Substitutions in an antibody Fv against an Empedobacter protein

The target was the T9SS type B sorting domain-containing protein from Empedobacter, possibly a single domain of it.

Target sequence: MSKFLTAYPNAVIEIYDRFEKNVKTITQADQFIWDGRIRGKSVPTDNYWYVIKLNDEQTKSGSILIKIR

Starting Fv, numbered sequentially along each chain: VH: EVQLVESGGGLVRPGRSLRLSCTVSGFTFSFYAMSWVRQAPGKGLEWISFIGNEADDYTKEYAASVKGRFTISRDDSKNIAYLQMNSLKTEDTAVYYCTRAELLLSGMRLLYLMDVWGQGTTVTVSS VL: DIQMTQSPSSLSASVGDRVTITCRTSQDIDTSLAWYQQKPGKAPKLLIFDADDLQTGVPSRFSGSGSGTVFTLTISSLQPEDFAAYYCQQFRSFPWTFGQGTRLEIK

Backbone model:
């Protein structure tokens, strides 16, 4: 997944909770990596969904289960 | 309600081909990866193939026992995953299950986890 | 490839007993282990993921523990519906592999 993002330096990854709230945006500045925490606090264990915006025309989405120990 | 329904099993002779279908409903198919797992009569579970979703660039994986003979595919517009089985052998006789796999973030690890199974379709390869 | 060995291969127990099934792996898989239950004639069902997390809808008498190369599934008080086959599965790397299974039977 992250390997092809090298070709899209302006890509963003948005994480949404079950209430459709964007809880995290991940960019090249983050090296497209996230530890499941917002300001040091882990997000609730739950199913989330992600949207990868590769550019203005291309998006890809999926479901993600997040469990931070 | 999440459902996975396999079809296309049957009795075939060795050397022949068969295509299994897995029709899904109750969830957004393009959000999930898919896998096939088989179980020979009286035996344990054997994973055989995996296909990622669009966000995973439809990456495919195969067990050594089927690589080169079986091909996994999916059609997201039809909500169907497929397993094309060529050059069938008697040892391919099994119940074939399709499974849904979801991405899991645990710590810094990002891995797929099979969470939902179909009820299976039986393939018998016999002379 | 990561080899998975369950013990015991079969087990007889009574309703109300505490049962422990062990899964050993040939390589360190951190916590990337799942447990499945399979009743006769039925598809497997996910019980435990990531070594110790209970899947939604699974009774709390089921629990998992372990990391690295040794993992356990525990049923704290067996119920009649728990007599089934149990499989561990690693999802750390492809090829995904299962243990050989443990058949739990009524005594």
């Amino acid at each position: 997944m992250s390997k092809f993002l090298t070709a899209y330096p302006n890509a963003v990854i948005e994480i949404y909770d079950r209430f459709e709230k964007n809880v995290k945006t991940i960019t090249q500045a983050d090296q497209f990596i996230w530890d499941g925490r917002i300001r040091g606090k882990s997000v609730p264990t739950d199913n989330y969904w992600y949207v990868i915006k590769l550019n203005d025309e291309q998006t890809k989405s999926g479901s993600i289960l997040i469990k931070i120990r | 309600e999440v459902q996975l329904v396999e079809s296309g099993g049957g009795l075939v002779r060795p050397g022949r081909s068969l295509r299994l279908s897995c029709t899904v409903s109750g969830f957004t198919f393009s959000f999930y990866a898919m896998s096939w797992v088989r179980q020979a009569p009286g035996k344990g579970l054997e994973w055989i193939s995996f296909i990622g979703n669009e966000a995973d660039d439809y990456t495919k994986e195969y067990a050594a026992s089927v690589k080169g003979r079986f091909t996994i595919s999916r059609d997201d517009s039809k909500n169907i995953a497929y397993l094309q089985m060529n050059s069938l052998k008697t040892e391919d006789t099994a119940v074939y299950y399709c499974t849904r796999a979801e991405l899991l973030l645990s710590g810094m690890r990002l891995l797929y986890l099979m969470d939902v199974w179909g009820q299976g379709t039986t393939v018998t390869v016999s002379s | 490839d990561i080899q998975m060995t369950q013990s015991p291969s079969s087990l007889s127990a009574s309703v109300g007993d505490r049962v422990t099934i062990t899964c050993r792996t040939s390589q360190d898989i951190d916590t990337s282990l799942a447990w499945y239950q399979q009743k006769p004639g039925k598809a497997p069902k996910l019980l435990i993921f990531d070594a110790d997390d209970l899947q939604t809808g699974v009774p709390s008498r089921f629990s998992g523990s372990g990391s690295g190369t040794v993992f356990t599934l525990t049923i704290s008080s067996l119920q009649p519906e728990d007599f089934a086959a149990y499989y561990c599965q690693q999802f750390r790397s492809f090829p995904w592999t299962f243990g050989q299974g443990t058949r739990l039977e009524i005594k």

All structures and changes in binding were computed, and none was measured.

The first mutant changed heavy-chain L to K at position 110, in CDR-H3, and predicted affinity stayed put. The leucine had only grazed target I64, and the lysine grazed target F32 instead. Light-chain T31 gained a hydrogen bond to target R69, but the starting sequence remained the working design.

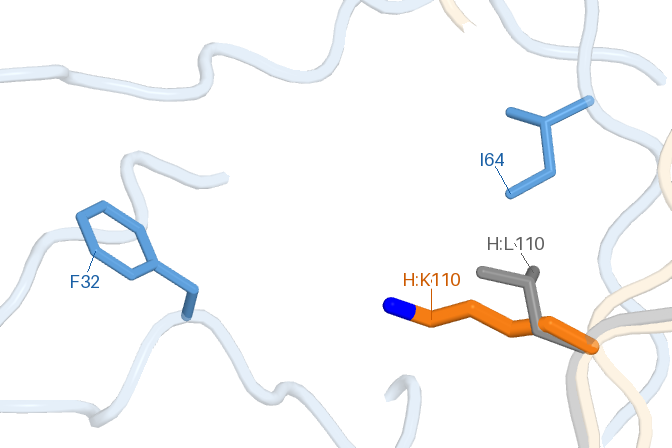
Heavy-chain L to K at position 110 near target F32 and I64, with the old side chain gray, the new one orange and target residues blue. In every panel, a dashed line is a polar contact in that particular model; some don't hold up in repeat predictions, and the text doesn't count them.

Substituting heavy-chain S to W at position 106 gave similar predicted affinity. The serine had sat at the fringe of target K67 and R69, whereas the indole rested against R69. This added contact apparently counted for little, and the substitution was not kept.

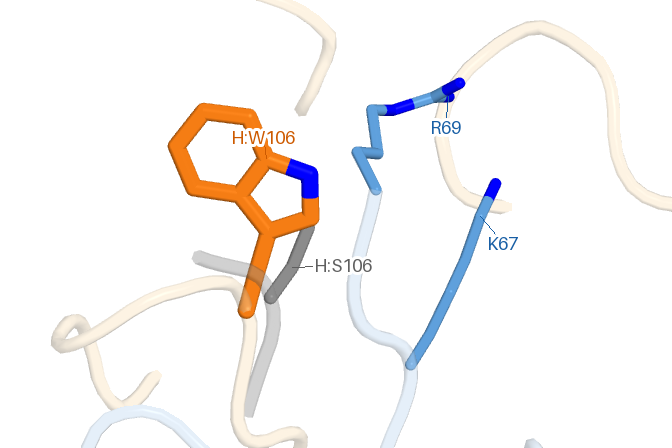
Heavy-chain S to W at position 106, with target K67 and R69.

With heavy-chain L to I at position 105, the Fv was predicted to bind far less tightly. The leucine had lain against target W34 and I66 while its backbone hydrogen-bonded to target L65 and K67. The mutant yielded no reliable bound structure, so its contacts were unknown. Isoleucine branches next to the backbone, a shape that may have fitted this site poorly. The leucine was retained.

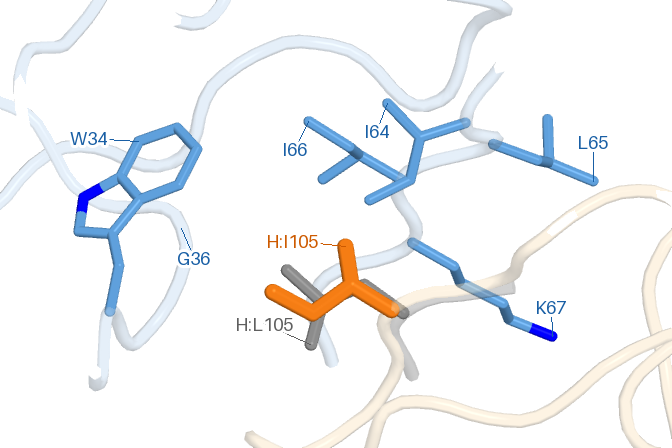
Heavy-chain L to I at position 105, with target W34, G36 and I64 through K67.

The computed effect of heavy-chain F to L at position 31, in CDR-H1, was negative. The leucine kept the contacts with target S61 and G62 and the backbone bond to S63, but no longer lay against S63. Heavy-chain N53 also traded its hydrogen bond to target Y50 for one to the S61 backbone. A flat ring may have covered these small residues better, and the phenylalanine stayed.

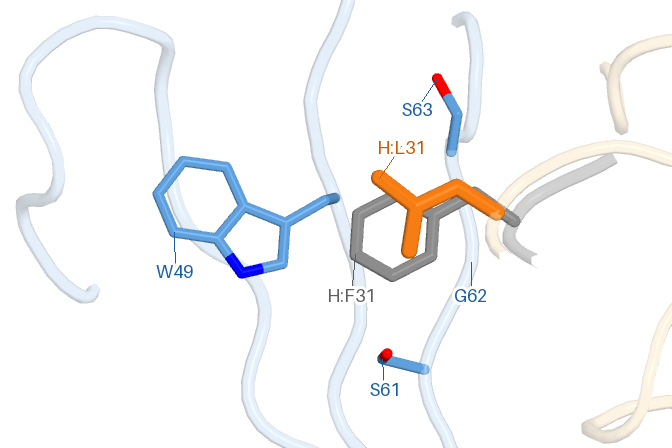
Heavy-chain F to L at position 31, with target W49, S61, G62 and S63.

A mutant combining heavy-chain E to D at position 54 and E to Q at position 102 was predicted to form a tighter complex. In CDR-H2, the shorter D54 made a salt bridge with target K60, which the glutamate had merely lain against. In CDR-H3, the neutral Q102 gave up a hydrogen bond to target N47 and contact with I64, but kept its bond to S63 and added one to that residue's backbone. Either substitution could have supplied the gain, and both entered the working design.

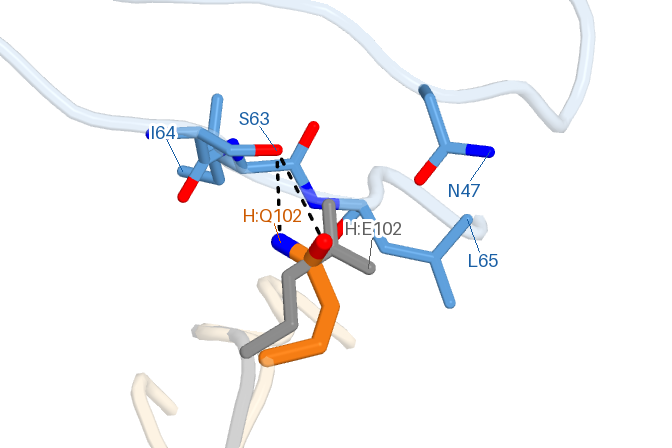
Heavy-chain E to Q at position 102, with target N47, S63, I64 and L65.

On changing heavy-chain L to G at position 111, predicted affinity held steady. Neither residue made lasting contact with the target. Nearby, heavy-chain S106 and G107 gained hydrogen bonds to target R69 and K67, respectively, while heavy-chain F31 lost some contact with target S63. The substitution was set aside.

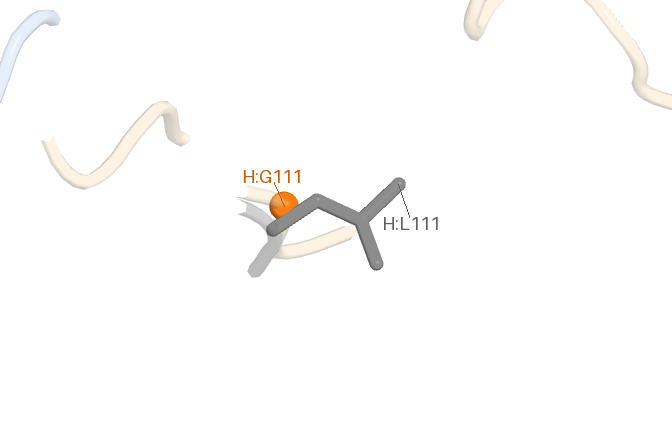
Heavy-chain L to G at position 111, with no target residue close enough to be drawn.

The mutant with heavy-chain S to T at position 106 had higher predicted affinity. Where the serine had only brushed the target, the threonine hydrogen-bonded to the backbone of target K67. Its extra methyl group may have held the hydroxyl in a useful orientation, offering a polar contact that tryptophan had not made. This mutant became the working design.

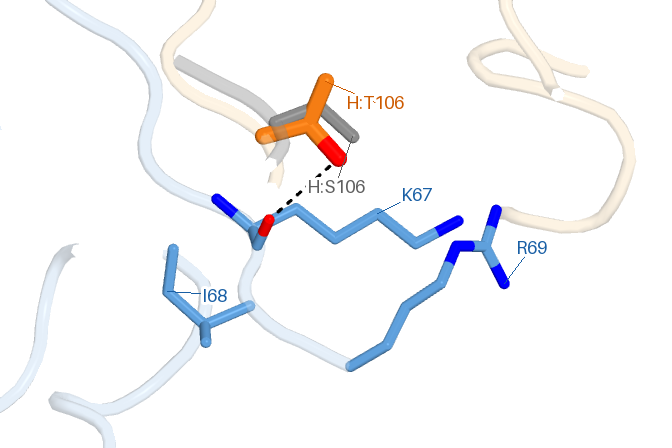
Heavy-chain S to T at position 106, with target K67, I68 and R69.

With heavy-chain F to M at position 31, heavy-chain A to S at position 55 and light-chain T to I at position 31, the Fv was modelled to bind less tightly. The methionine reached target W49 but left S61, and the isoleucine lay against target R69 as the threonine had. The serine hydrogen-bonded to target Y50, possibly displacing heavy-chain N53, which switched to the target S61 backbone. Light-chain D50 also lost contacts with target K67. No single substitution could be blamed, and none was kept.

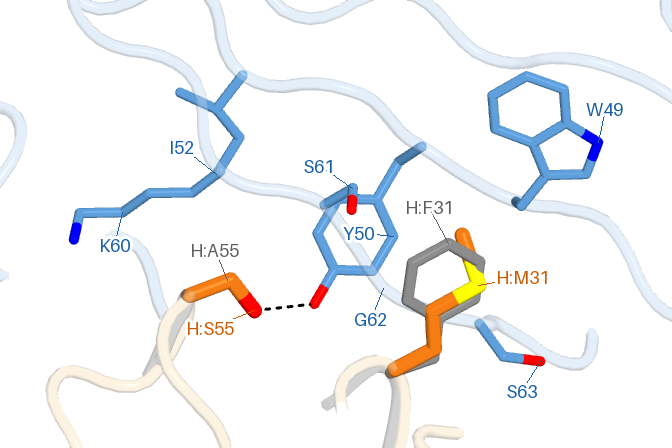
Heavy-chain A to S at position 55 and F to M at position 31, with target W49, Y50, I52 and K60 through S63.

The predicted effect of heavy-chain A to D at position 55 together with Q to V at position 102 was strongly negative. D55 touched target K60 and hydrogen-bonded to Y50, while heavy-chain N53 again lost its bond to that tyrosine. V102 still lay against target S63 and L65, but its nonpolar side chain could not replace the glutamine's hydrogen bonds to S63. Heavy-chain L105 and M108 also lost contact with target W34 and I33, respectively. These losses plausibly added up, and the pair was dropped.

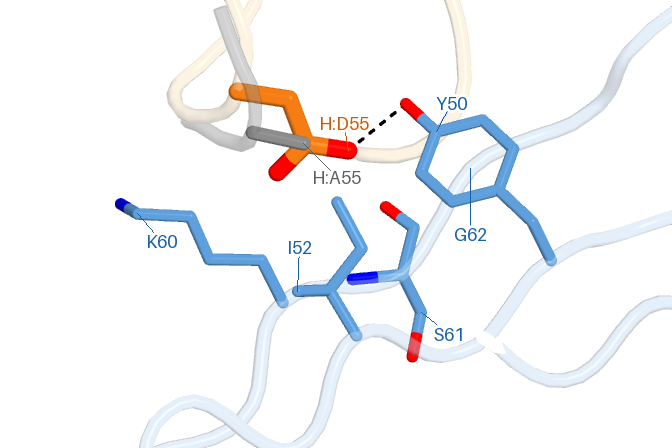
Heavy-chain A to D at position 55, with target Y50, I52, K60, S61 and G62.

A mutant bearing heavy-chain D to T at position 54 and D to E at position 56 was predicted to be about as tight a binder as the working design. T54 lacked the salt bridge to target K60 but made a backbone hydrogen bond with it, while either acid at position 56 only skimmed target M1. The salt bridge therefore seemed replaceable. The working design was unchanged.

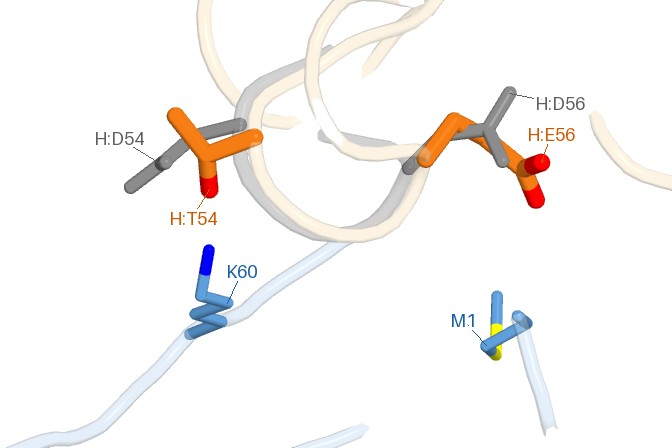
Heavy-chain D to T at position 54 and D to E at position 56, with target M1 and K60.

With heavy-chain F to Y at position 31, heavy-chain G to D at position 107 and light-chain D to E at position 53, predicted affinity increased. The tyrosine kept a ring against target S61 and G62 and the backbone bond to S63, though it lost the other contact with S63. D107 replaced a loosely touching glycine and formed a salt bridge with target R69, while E53, in CDR-L2, preserved the salt bridge with target K67. Elsewhere, heavy-chain D57 met target F4 and light-chain T31 hydrogen-bonded to R69. The added charge pair was a plausible contributor, but it was not tested alone. All three substitutions were carried forward.

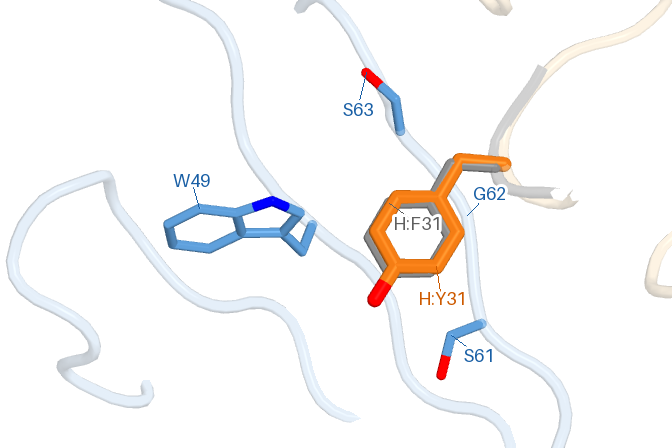
Heavy-chain F to Y at position 31, with target W49, S61, G62 and S63.

Changing heavy-chain Y to Q at position 31 lowered predicted affinity. The glutamine retained the backbone bond to target S63 and contact with G62, but lost S61. As with leucine, the result suggested a preference for an aromatic ring, and the tyrosine stayed.

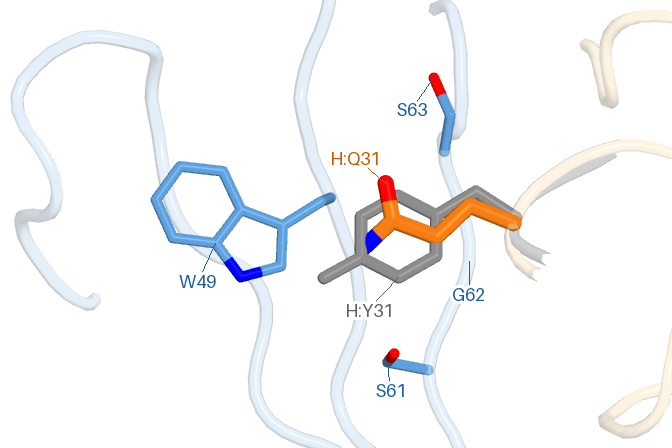
Heavy-chain Y to Q at position 31, with target W49, S61, G62 and S63.

With heavy-chain D to W at position 54, heavy-chain L to E at position 104 and light-chain F to S at framework position 49, the Fv was expected to bind much less tightly. W54 lay against target T59 and K60 without a salt bridge. L104 and F49 had both covered target L65, whereas their replacements turned to target K67, E104 through a salt bridge and S49 through a hydrogen bond. Heavy-chain T106 lost its own bond to K67. The new polar contacts probably could not make up for uncovering a hydrophobic side chain, although the substitutions were not separated. None was adopted.

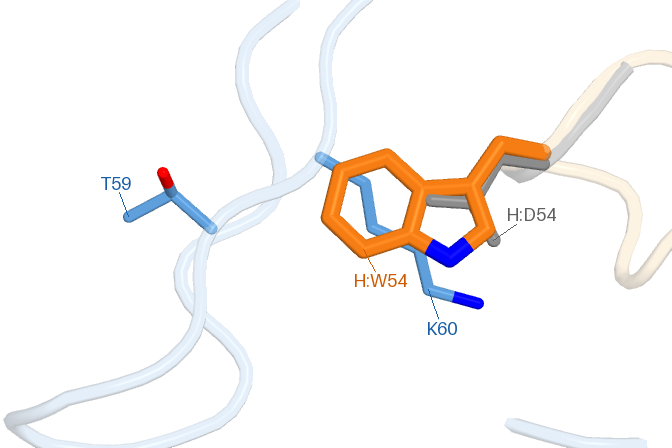
Heavy-chain D to W at position 54, with target T59 and K60.

The modelled effect of heavy-chain Y to R at position 31 with L to M at position 105 was negative. R31 exchanged target S61 for W49. M105 kept the leucine's contacts and backbone bonds and also reached target D35. However, heavy-chain N53, D57 and T106 lost interactions with target Y50, F4 and K67, respectively. Removing the ring at position 31 may have contributed, and the pair was not kept.

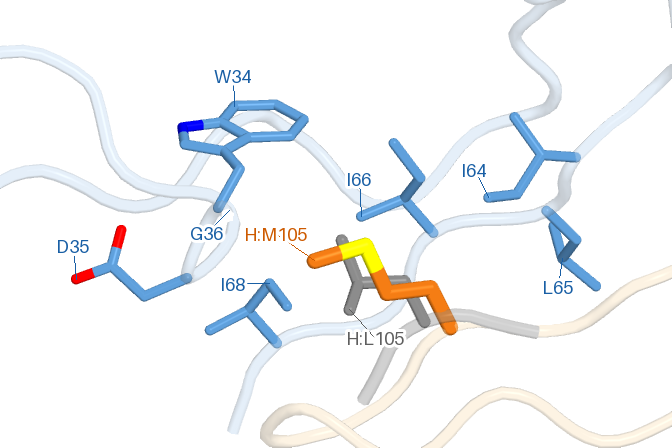
Heavy-chain L to M at position 105, with target W34, D35, G36, I64, L65, I66 and I68.

A mutant with heavy-chain L to I at position 103 and L to F at position 105 was predicted to form a looser complex. Both residues kept their backbone bonds, while I103 added contact with target Y50 and F105 with target D35 and I68. Heavy-chain Q102 traded its bond to the target S63 backbone for one to N47, and light-chain T31 lost its bond to target R69. The contacts did not clearly explain the decline, and both leucines were retained.

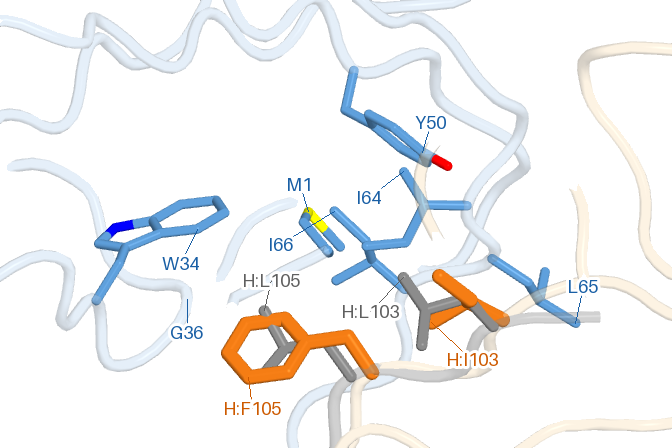
Heavy-chain L to F at position 105 and L to I at position 103, with target M1, W34, G36, Y50, I64, L65 and I66.

The best design overall carried heavy-chain F to Y at position 31, E to D at 54, E to Q at 102, S to T at 106 and G to D at 107, plus light-chain D to E at 53. It was predicted to bind far better than the starting Fv, with a confidently modelled interface.

Final sequence: VH: EVQLVESGGGLVRPGRSLRLSCTVSGFTFSYYAMSWVRQAPGKGLEWISFIGNDADDYTKEYAASVKGRFTISRDDSKNIAYLQMNSLKTEDTAVYYCTRAQLLLTDMRLLYLMDVWGQGTTVTVSS VL: DIQMTQSPSSLSASVGDRVTITCRTSQDIDTSLAWYQQKPGKAPKLLIFDADELQTGVPSRFSGSGSGTVFTLTISSLQPEDFAAYYCQQFRSFPWTFGQGTRLEIK

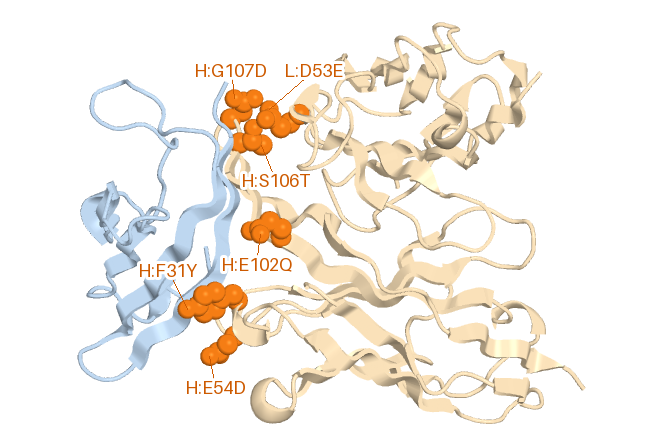
The final complex, with the target pale blue, the Fv pale orange and side chains that differ from the start as orange spheres.

Overall, the predictions favored a binder that paired its backbone with the target strand from S63 to K67, through heavy-chain positions 31, 103 and 105. They favored leucine at heavy-chain 105 against target W34, I64 and I66, and nonpolar cover for target L65 from heavy-chain L104 and light-chain F49. The preferred heavy chain also had an aromatic ring at 31 over target S61 and G62, a small hydroxyl-bearing threonine at 106, glutamine at 102 bonded to target S63, and asparagine at 53 bonded to target Y50 beside an alanine at 55. Acidic side chains at heavy-chain 107 and light-chain 50, 52 and 53 complemented target K67 and R69, while heavy-chain 54, 56, 110 and 111 tolerated some change.

The predictions argued most directly against isoleucine at heavy-chain 105 and non-aromatic residues at heavy-chain 31. From combined substitutions only, they also disfavored polar replacements around target L65, a nonpolar residue at heavy-chain 102, and residues at heavy-chain 55 that competed for target Y50.